Engineer: How does a small binder cover a patch where greasy prolines and leucines sit among histidines, arginines and a glutamate, all needing different partners? That is the problem at this mostly helical site on a DNA-binding helix-turn-helix protein from Rothia.

The target sequence is: MENGSAHKDWEHEFGASVAIFSALAHPLRLAIAHHLVERPHSVSELHSCLGISQPLASHHLRILREAHVIEGQQQGRATIYSLKDHHISHIVTDVHAHTKEQS

The starting minibinder is: SWSEREVKEAADEIAYLIDYIYEPFVEDKPSGGEAKKIKRAIAARIVELALAVKKNTTDPLTLEDADWDLALAEDIYNA

Folding the sequences together gives this model.
Amino acid sequence: MENGSAHKDWEHEFGASVAIFSALAHPLRLAIAHHLVERPHSVSELHSCLGISQPLASHHLRILREAHVIEGQQQGRATIYSLKDHHISHIVTDVHAHTKEQS
Amino acid sequence: SWSEREVKEAADEIAYLIDYIYEPFVEDKPSGGEAKKIKRAIAARIVELALAVKKNTTDPLTLEDADWDLALAEDIYNA
């Protein structure tokens, strides 16, 4: 019983979730996440697939990584990126499917 | 030397500046010669922050990110 805790702490409860959606609120970052639904990719593969420079792809990957949307694993001299878990995969897949059904 | 928080704040500012440059639609963005001056000022700020980050961390991933930021700042400056 915490009568003095009637204070709503929505930022604490939902802050990490909002950070995930904020990181995904960008066309290139959604496109990266969508590619990663299919399989893990290196920076080299992603920048080629998206037609953007490698530094720009790395910038977007950092934002996704820091928001815990993706994770990187060092394999040899390259970092291989994958979606953090199946929850992220479903979010990315479902929002894309939803927008396609709106047409 | 900087704390971990100060390093993260600098990295966050870099990320914000890069996103500003590459926003596909922004009303009231300057154009022509004024846009070029602003892009170059932002690129210079990114370089300043990235170099400061490199001086204040030993984390390999953060160092690699800063190197990519420096490469991107050069692209912005020359665009």

Analyst: All the structures and binding outcomes we discuss come from computation, and none from measurement. Each mutant is compared with the parent, meaning the best design so far. The first parent is the starting minibinder, which has no reliable predicted position on the target.

Engineer: What happens with D19→F in the binder's first helix, plus L61→E and D65→Y in its third?

Analyst: Predicted binding is reduced. Two acids become aromatic and a leucine becomes acidic, but neither design docks convincingly, so there are no contacts to explain the loss.

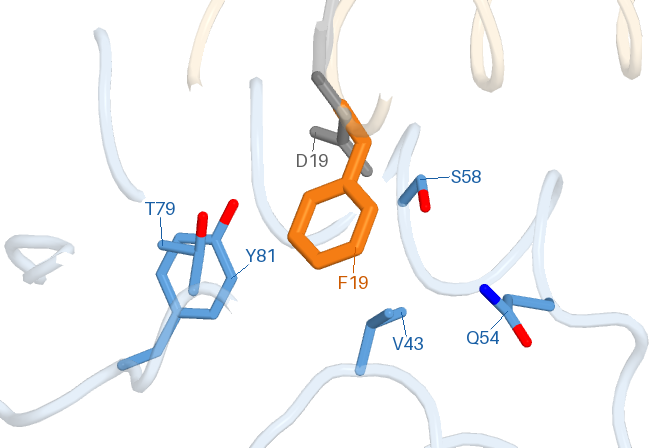
D19→F near target Q54, S58 and Y81, with the parent overlaid on the new pose, the old side chain gray, the new one orange and target residues blue. In every panel, a dashed line is a polar contact in that particular model; some don't hold up in repeat predictions, and the text doesn't count them.

Engineer: And L61→I, D69→T and L72→N, all in the third helix?

Analyst: A predicted loss, so the parent stays. Position 61 remains greasy, 69 loses its charge and 72 turns polar. With the placement uncertain, I cannot say which matters.

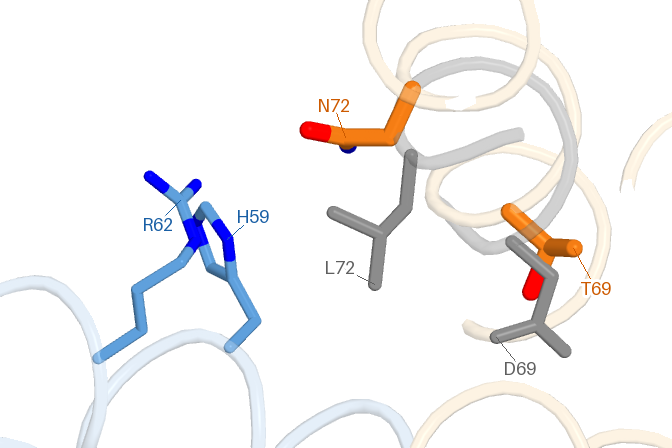
L72→N and D69→T near target H59 and R62, with the parent overlaid on the new pose.

Engineer: What about D12→S and D19→V in the first helix, with D65→N?

Analyst: These reduce predicted binding. Removing three negative charges might weaken attraction to the target's arginines, though that is an inference from sequence alone.

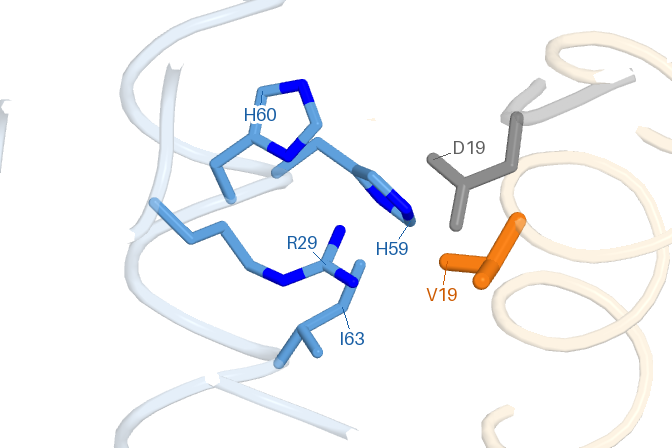
D19→V with target R29, H59, H60 and I63.

Engineer: How do A15→L, D19→M and L72→T fare?

Analyst: Predicted binding is reduced here too. The first helix gains two larger hydrophobic side chains a turn apart, while the third loses one. That shift of greasy surface yields no dependable binding mode.

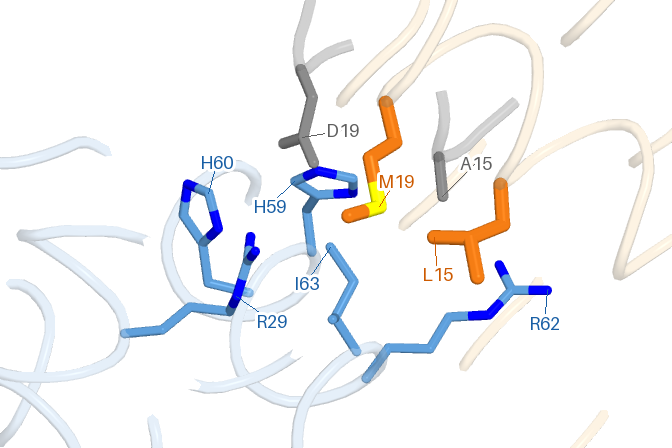
D19→M and A15→L with target R29, H59, R62 and I63.

Engineer: Take one change per helix: D19→Y, R45→K and W68→F.

Analyst: The result is a predicted loss. Lysine keeps the positive charge at 45, phenylalanine keeps a smaller aromatic at 68, and tyrosine replaces an acid with a ring. The complex is too uncertain to assign blame.

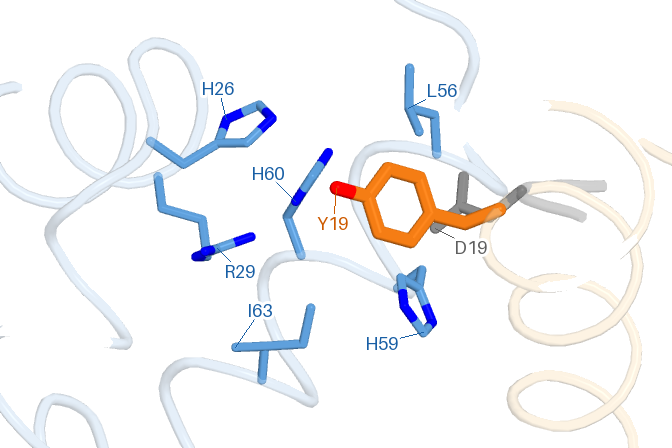
D19→Y near target H26, R29 and H59, with the parent superimposed on the new pose.

Engineer: Suppose the third helix takes L61→G, D65→K and D69→Q.

Analyst: Predicted binding is reduced. Glycine tends to destabilize helices, and the other changes make this one less negative. Either could contribute, but no trustworthy contacts support a choice.

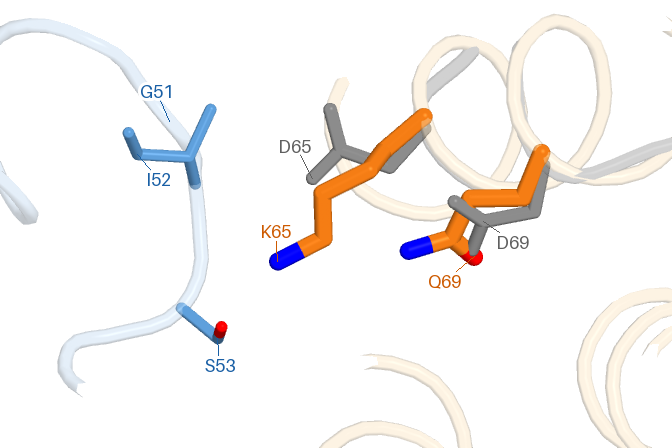
D65→K and D69→Q near target G51, I52 and S53, with the parent overlaid on the new pose.

Engineer: What do I18→L, Y22→L and L72→V do?

Analyst: They bring a predicted loss. All three positions stay hydrophobic, with different branching at 18, no ring at 22 and a shorter side chain at 72. Shape may matter, although the docking remains unresolved.

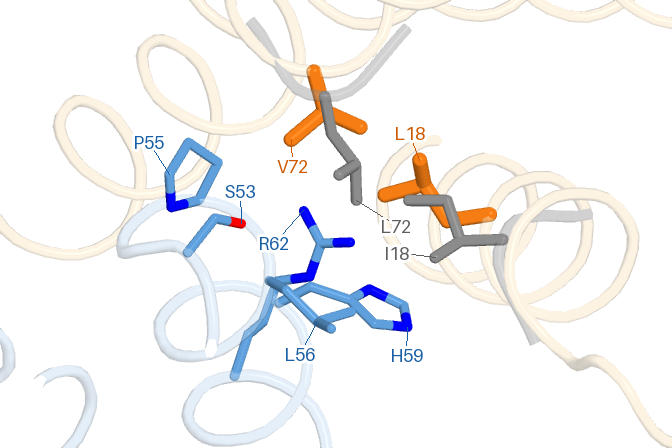
L72→V and I18→L with target P55, L56 and H59.

Engineer: And D19→H, L61→Y and W68→E?

Analyst: Again predicted binding is reduced. In effect, an acid moves from 19 to 68 and aromatic bulk from 68 to 61, without producing an interface I can interpret.

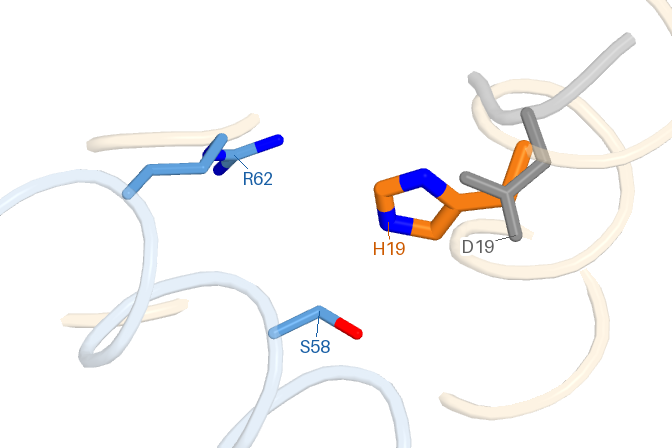
D19→H near target S58 and R62, with the parent superimposed on the new pose.

Engineer: How about D19→F together with Y22→V and L72→R?

Analyst: That mutant shows a predicted loss. Valine is a poor helix former, and arginine adds positive charge against a site that has its own. Without a settled placement, these are only possibilities.

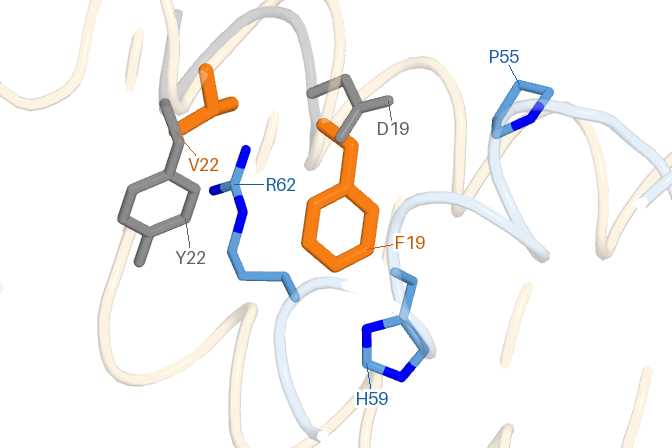
D19→F and Y22→V near target P55, H59 and R62, with the parent overlaid on the new pose.

Engineer: What of A15→M, D19→V and Y22→F, all on the first helix?

Analyst: Predicted binding is essentially unchanged, and the parent stays. The helix becomes greasier but finds no definite seat. D19→V also appears in an earlier losing mutant, so the accompanying changes seem to matter.

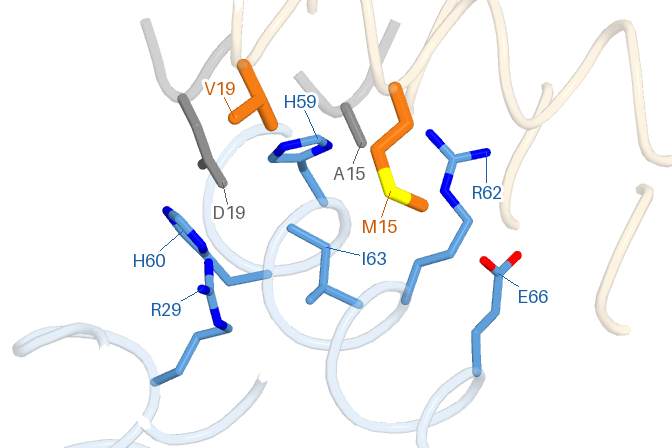
A15→M and D19→V with target R29, H59, R62 and I63.

Engineer: Then L61→W, D65→W and D69→E?

Analyst: Predicted binding is reduced. Two tryptophans a turn apart offer plenty of surface to bury, and the acid at 69 grows longer, yet no clear fit to the target emerges.

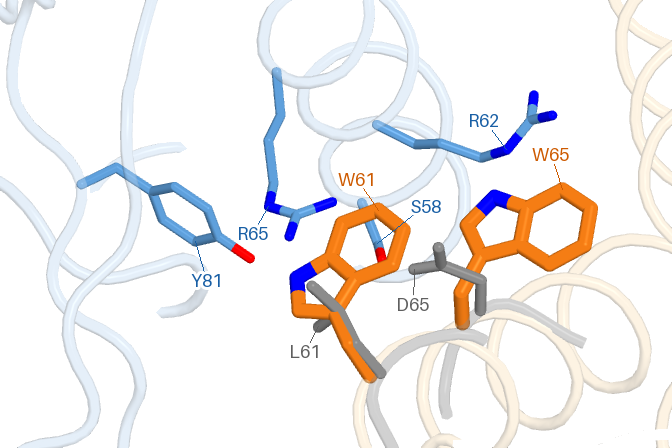
D65→W and L61→W with target S58, R62, R65 and Y81.

Engineer: What follows from I18→A, T62→V and A71→D?

Analyst: They leave predicted binding about unchanged, and none is kept. The first helix loses bulk, while the third loses a hydroxyl and gains an acid. A tie between two poorly placed designs says little about these positions.

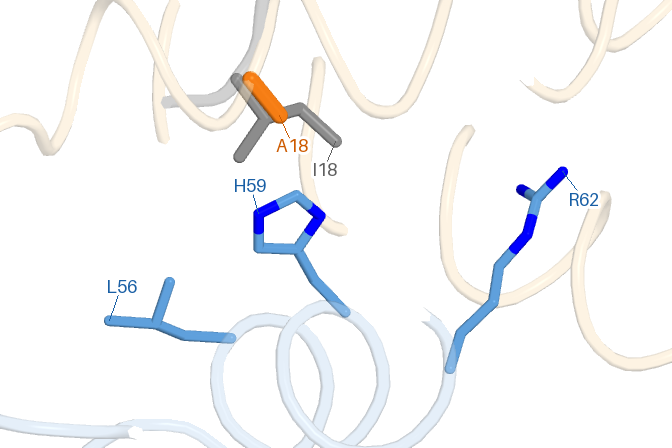
I18→A with target L56, H59 and R62.

Engineer: And A15→V, D69→A and L72→D?

Analyst: A predicted loss against the starting design, which is still the parent. An acid shifts one turn along the third helix, displacing a leucine, and 15 becomes branched. The modelled complex is too doubtful to show a cause.

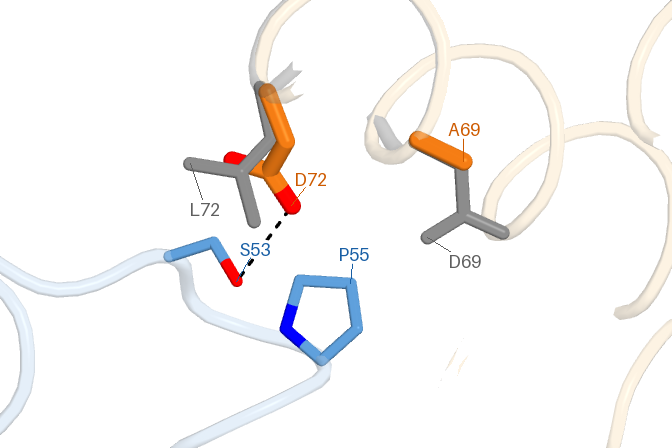
L72→D and D69→A near target S53 and P55, with the parent superimposed on the new pose.

Engineer: How do A11→R, A15→D and W68→N fare?

Analyst: Predicted binding is greatly improved, and this mutant becomes the parent. It has a credible position on the target, which the start lacks. On the first helix, D15 forms a salt bridge with target R62 and rests against target H59. On the third, N68 sits against target P55 and hydrogen bonds to its backbone.

Plausibly the acid suits the arginine, and a small amide reaches backbone where tryptophan is too bulky. Binder R11 lies near target R62, a pairing of like charges that looks unhelpful. The three changes arrive together, so none earns the credit alone.

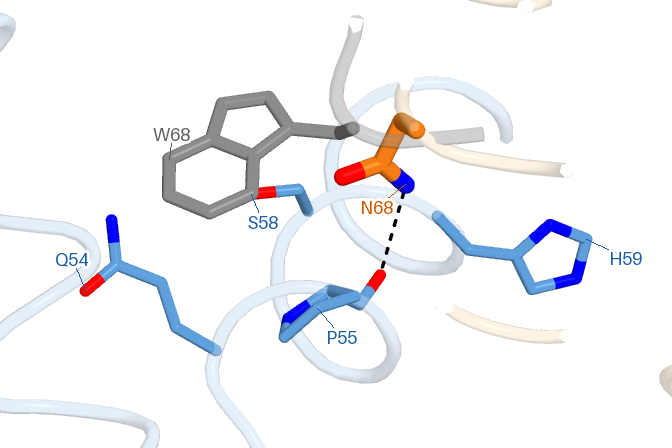
W68→N with target Q54, P55, S58 and H59.

Engineer: On that parent, what about D15→S, L61→Q and D75→E?

Analyst: There is a predicted gain, and all three carry forward. Position 15 gives up its salt bridge and its contact with target H59, but serine hydrogen bonds to target R62. Q61 leans on target R65, where leucine has no consistent partner. D75 only grazes target S53 and P55, whereas E75 hydrogen bonds to that serine, perhaps thanks to its extra carbon.

Elsewhere, binder E23 gains hydrogen bonds to target H26 and H60, and binder D65 a salt bridge with target R65. Binder D19, Y22 and P24 lose their packing against target H26, L56 and P27, respectively. The new polar contacts may outweigh those losses, so serine itself need not be an improvement.

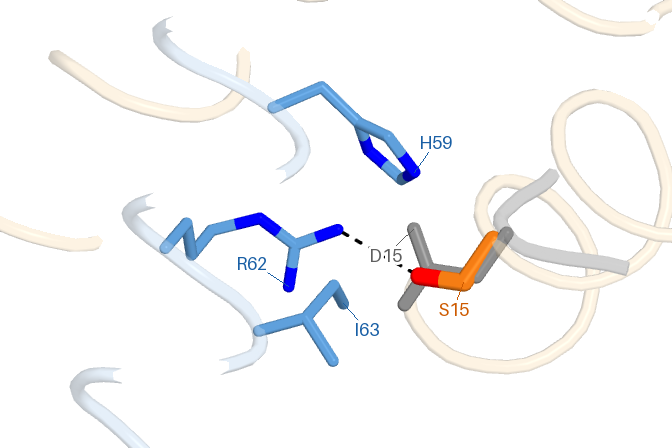
D15→S with target H59, R62 and I63.

Engineer: What happens with R11→Y, I18→T and L72→N?

Analyst: A large predicted loss, and the binder no longer docks reliably. In the parent, R11 forms a salt bridge with target E66 despite the nearby target R62, I18 lies against target H59, and L72 covers target P55 and L56. Removing the charge and making two hydrophobic contacts polar may weaken the hold of both helices, but their shares cannot be separated.

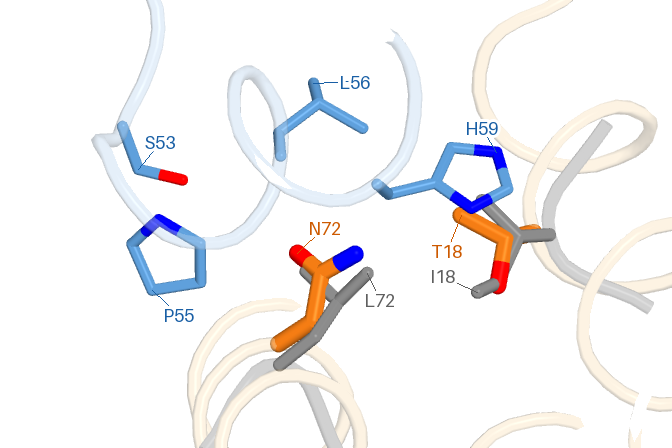
L72→N and I18→T with target S53, P55, L56 and H59.

Engineer: And R11→L and S15→A, with E23→D in the loop after the first helix?

Analyst: Predicted binding is sharply reduced, so the parent stays. L11 loses the salt bridge to target E66 and merely brushes target R62. A15 cannot make serine's hydrogen bond to that arginine and hardly reaches target H59 and I63. The shorter D23 loses the hydrogen bonds to target H26 and H60. Binder Y22 gains packing on target L56, as do binder P24 and F25 on target P27, but that apparently fails to replace the polar contacts.

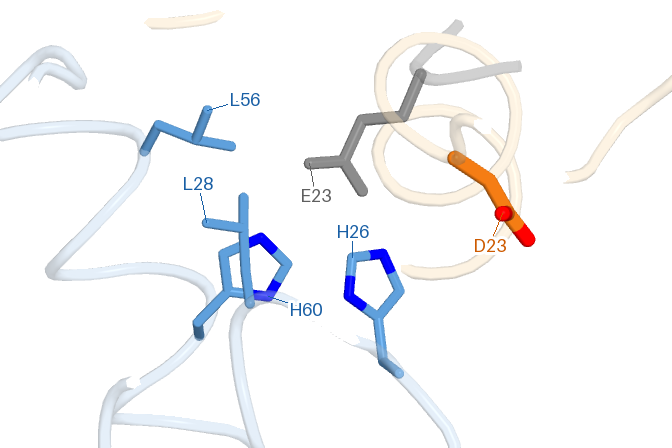
E23→D with target H26, L28, L56 and H60.

Engineer: What do S15→D, E23→D and L72→N do?

Analyst: They improve predicted binding, giving a new parent. D15 replaces serine's hydrogen bond with a salt bridge to target R62 and nestles against target H59 and I63. N72 gives up leucine's packing on target L56 but stays against target P55 and hydrogen bonds to the backbone of both. D23 again loses the histidine hydrogen bonds, only skimming target H26 and P27. Meanwhile binder D19 gains packing and a backbone hydrogen bond with target H26, binder Y22 returns to target L56, and binder D65 loses its bridge to target R65.

E23→D and L72→N each also appear in a large predicted loss, so neither is ruinous in every setting. Both of those mutants replace R11 and alter either 18 or 15, which suggests the trouble lies on the first helix.

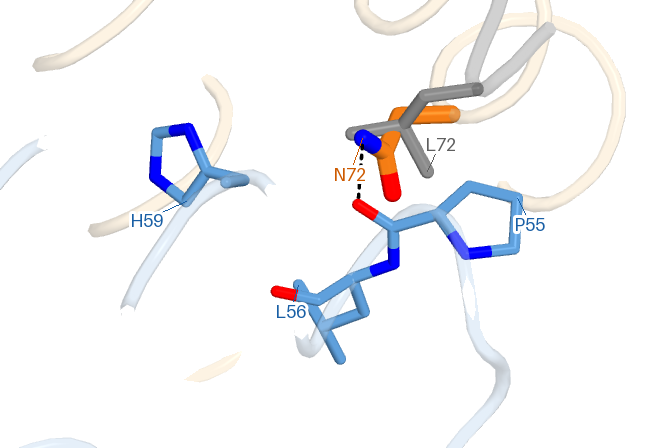
L72→N with target P55, L56 and H59.

Engineer: How about Y22→L, D65→L and A71→L?

Analyst: The predicted loss is large, and none is kept. Each leucine retains its predecessor's partner: 22 meets target L56, 65 meets target R62 and 71 meets target P55. The like-charge pairing of binder D65 with target E66 even disappears, while binder D15 loses its packing on target I63. These contacts do not explain so big a drop. The missing ring, the missing acid near an arginine, or crowding at 71 might contribute.

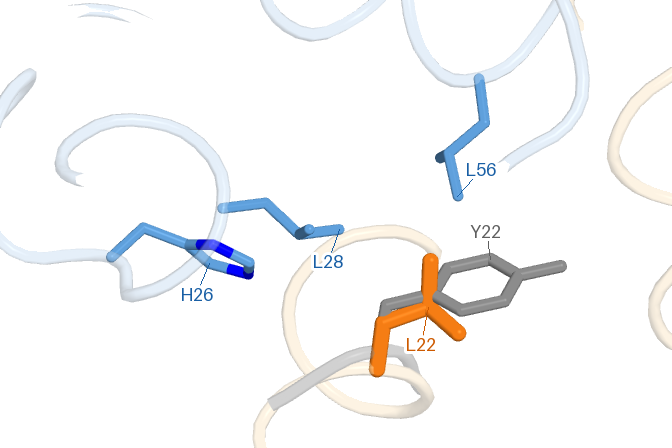
Y22→L with target H26, L28 and L56.

Engineer: Which design ranks highest overall?

Analyst: The current parent, whose predicted binding is greatly improved over the start, with a confidently modelled interface. It carries A11→R, A15→D, E23→D, L61→Q, W68→N, L72→N and D75→E.

Its sequence is: SWSEREVKEARDEIDYLIDYIYDPFVEDKPSGGEAKKIKRAIAARIVELALAVKKNTTDPQTLEDADNDLANAEEIYNA

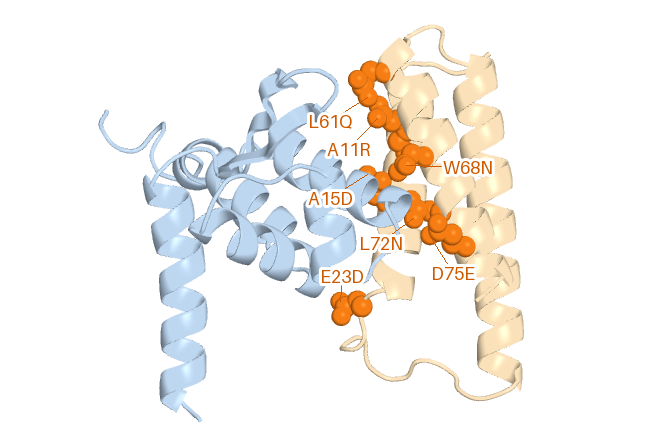
The whole final complex, with the target pale blue, the binder pale orange and side chains that differ from the start as orange spheres.

Engineer: So what does this target want from a binder?

Analyst: The predictions favor two helices that combine specific polar contacts with modest packing. On the binder's first helix, that means acids facing arginines: D15 pairs with target R62, and D19 pairs with target R29 while hydrogen bonding to target H59 and H26. Beside them, binder I18, Y22 and the loop's F25 supply hydrophobic surface for target H59, L56 and P27, respectively.

On the third helix, they favor small amides at 68 and 72 for the target backbone around P55 and L56, a compact alanine at 71 against that proline, and a glutamate at 75 that reaches target S53. Binder R11 and D65 look worth keeping despite their like-charged neighbors, since every mutant that replaces either in a well-docked parent shows a large predicted loss.

The predictions discourage stripping several polar contacts from the first helix and its loop, or putting leucines at 22, 65 and 71 together. Added aromatic bulk shows no benefit either. Because every mutant combines three changes, these preferences are firmer for the combinations than for any single residue.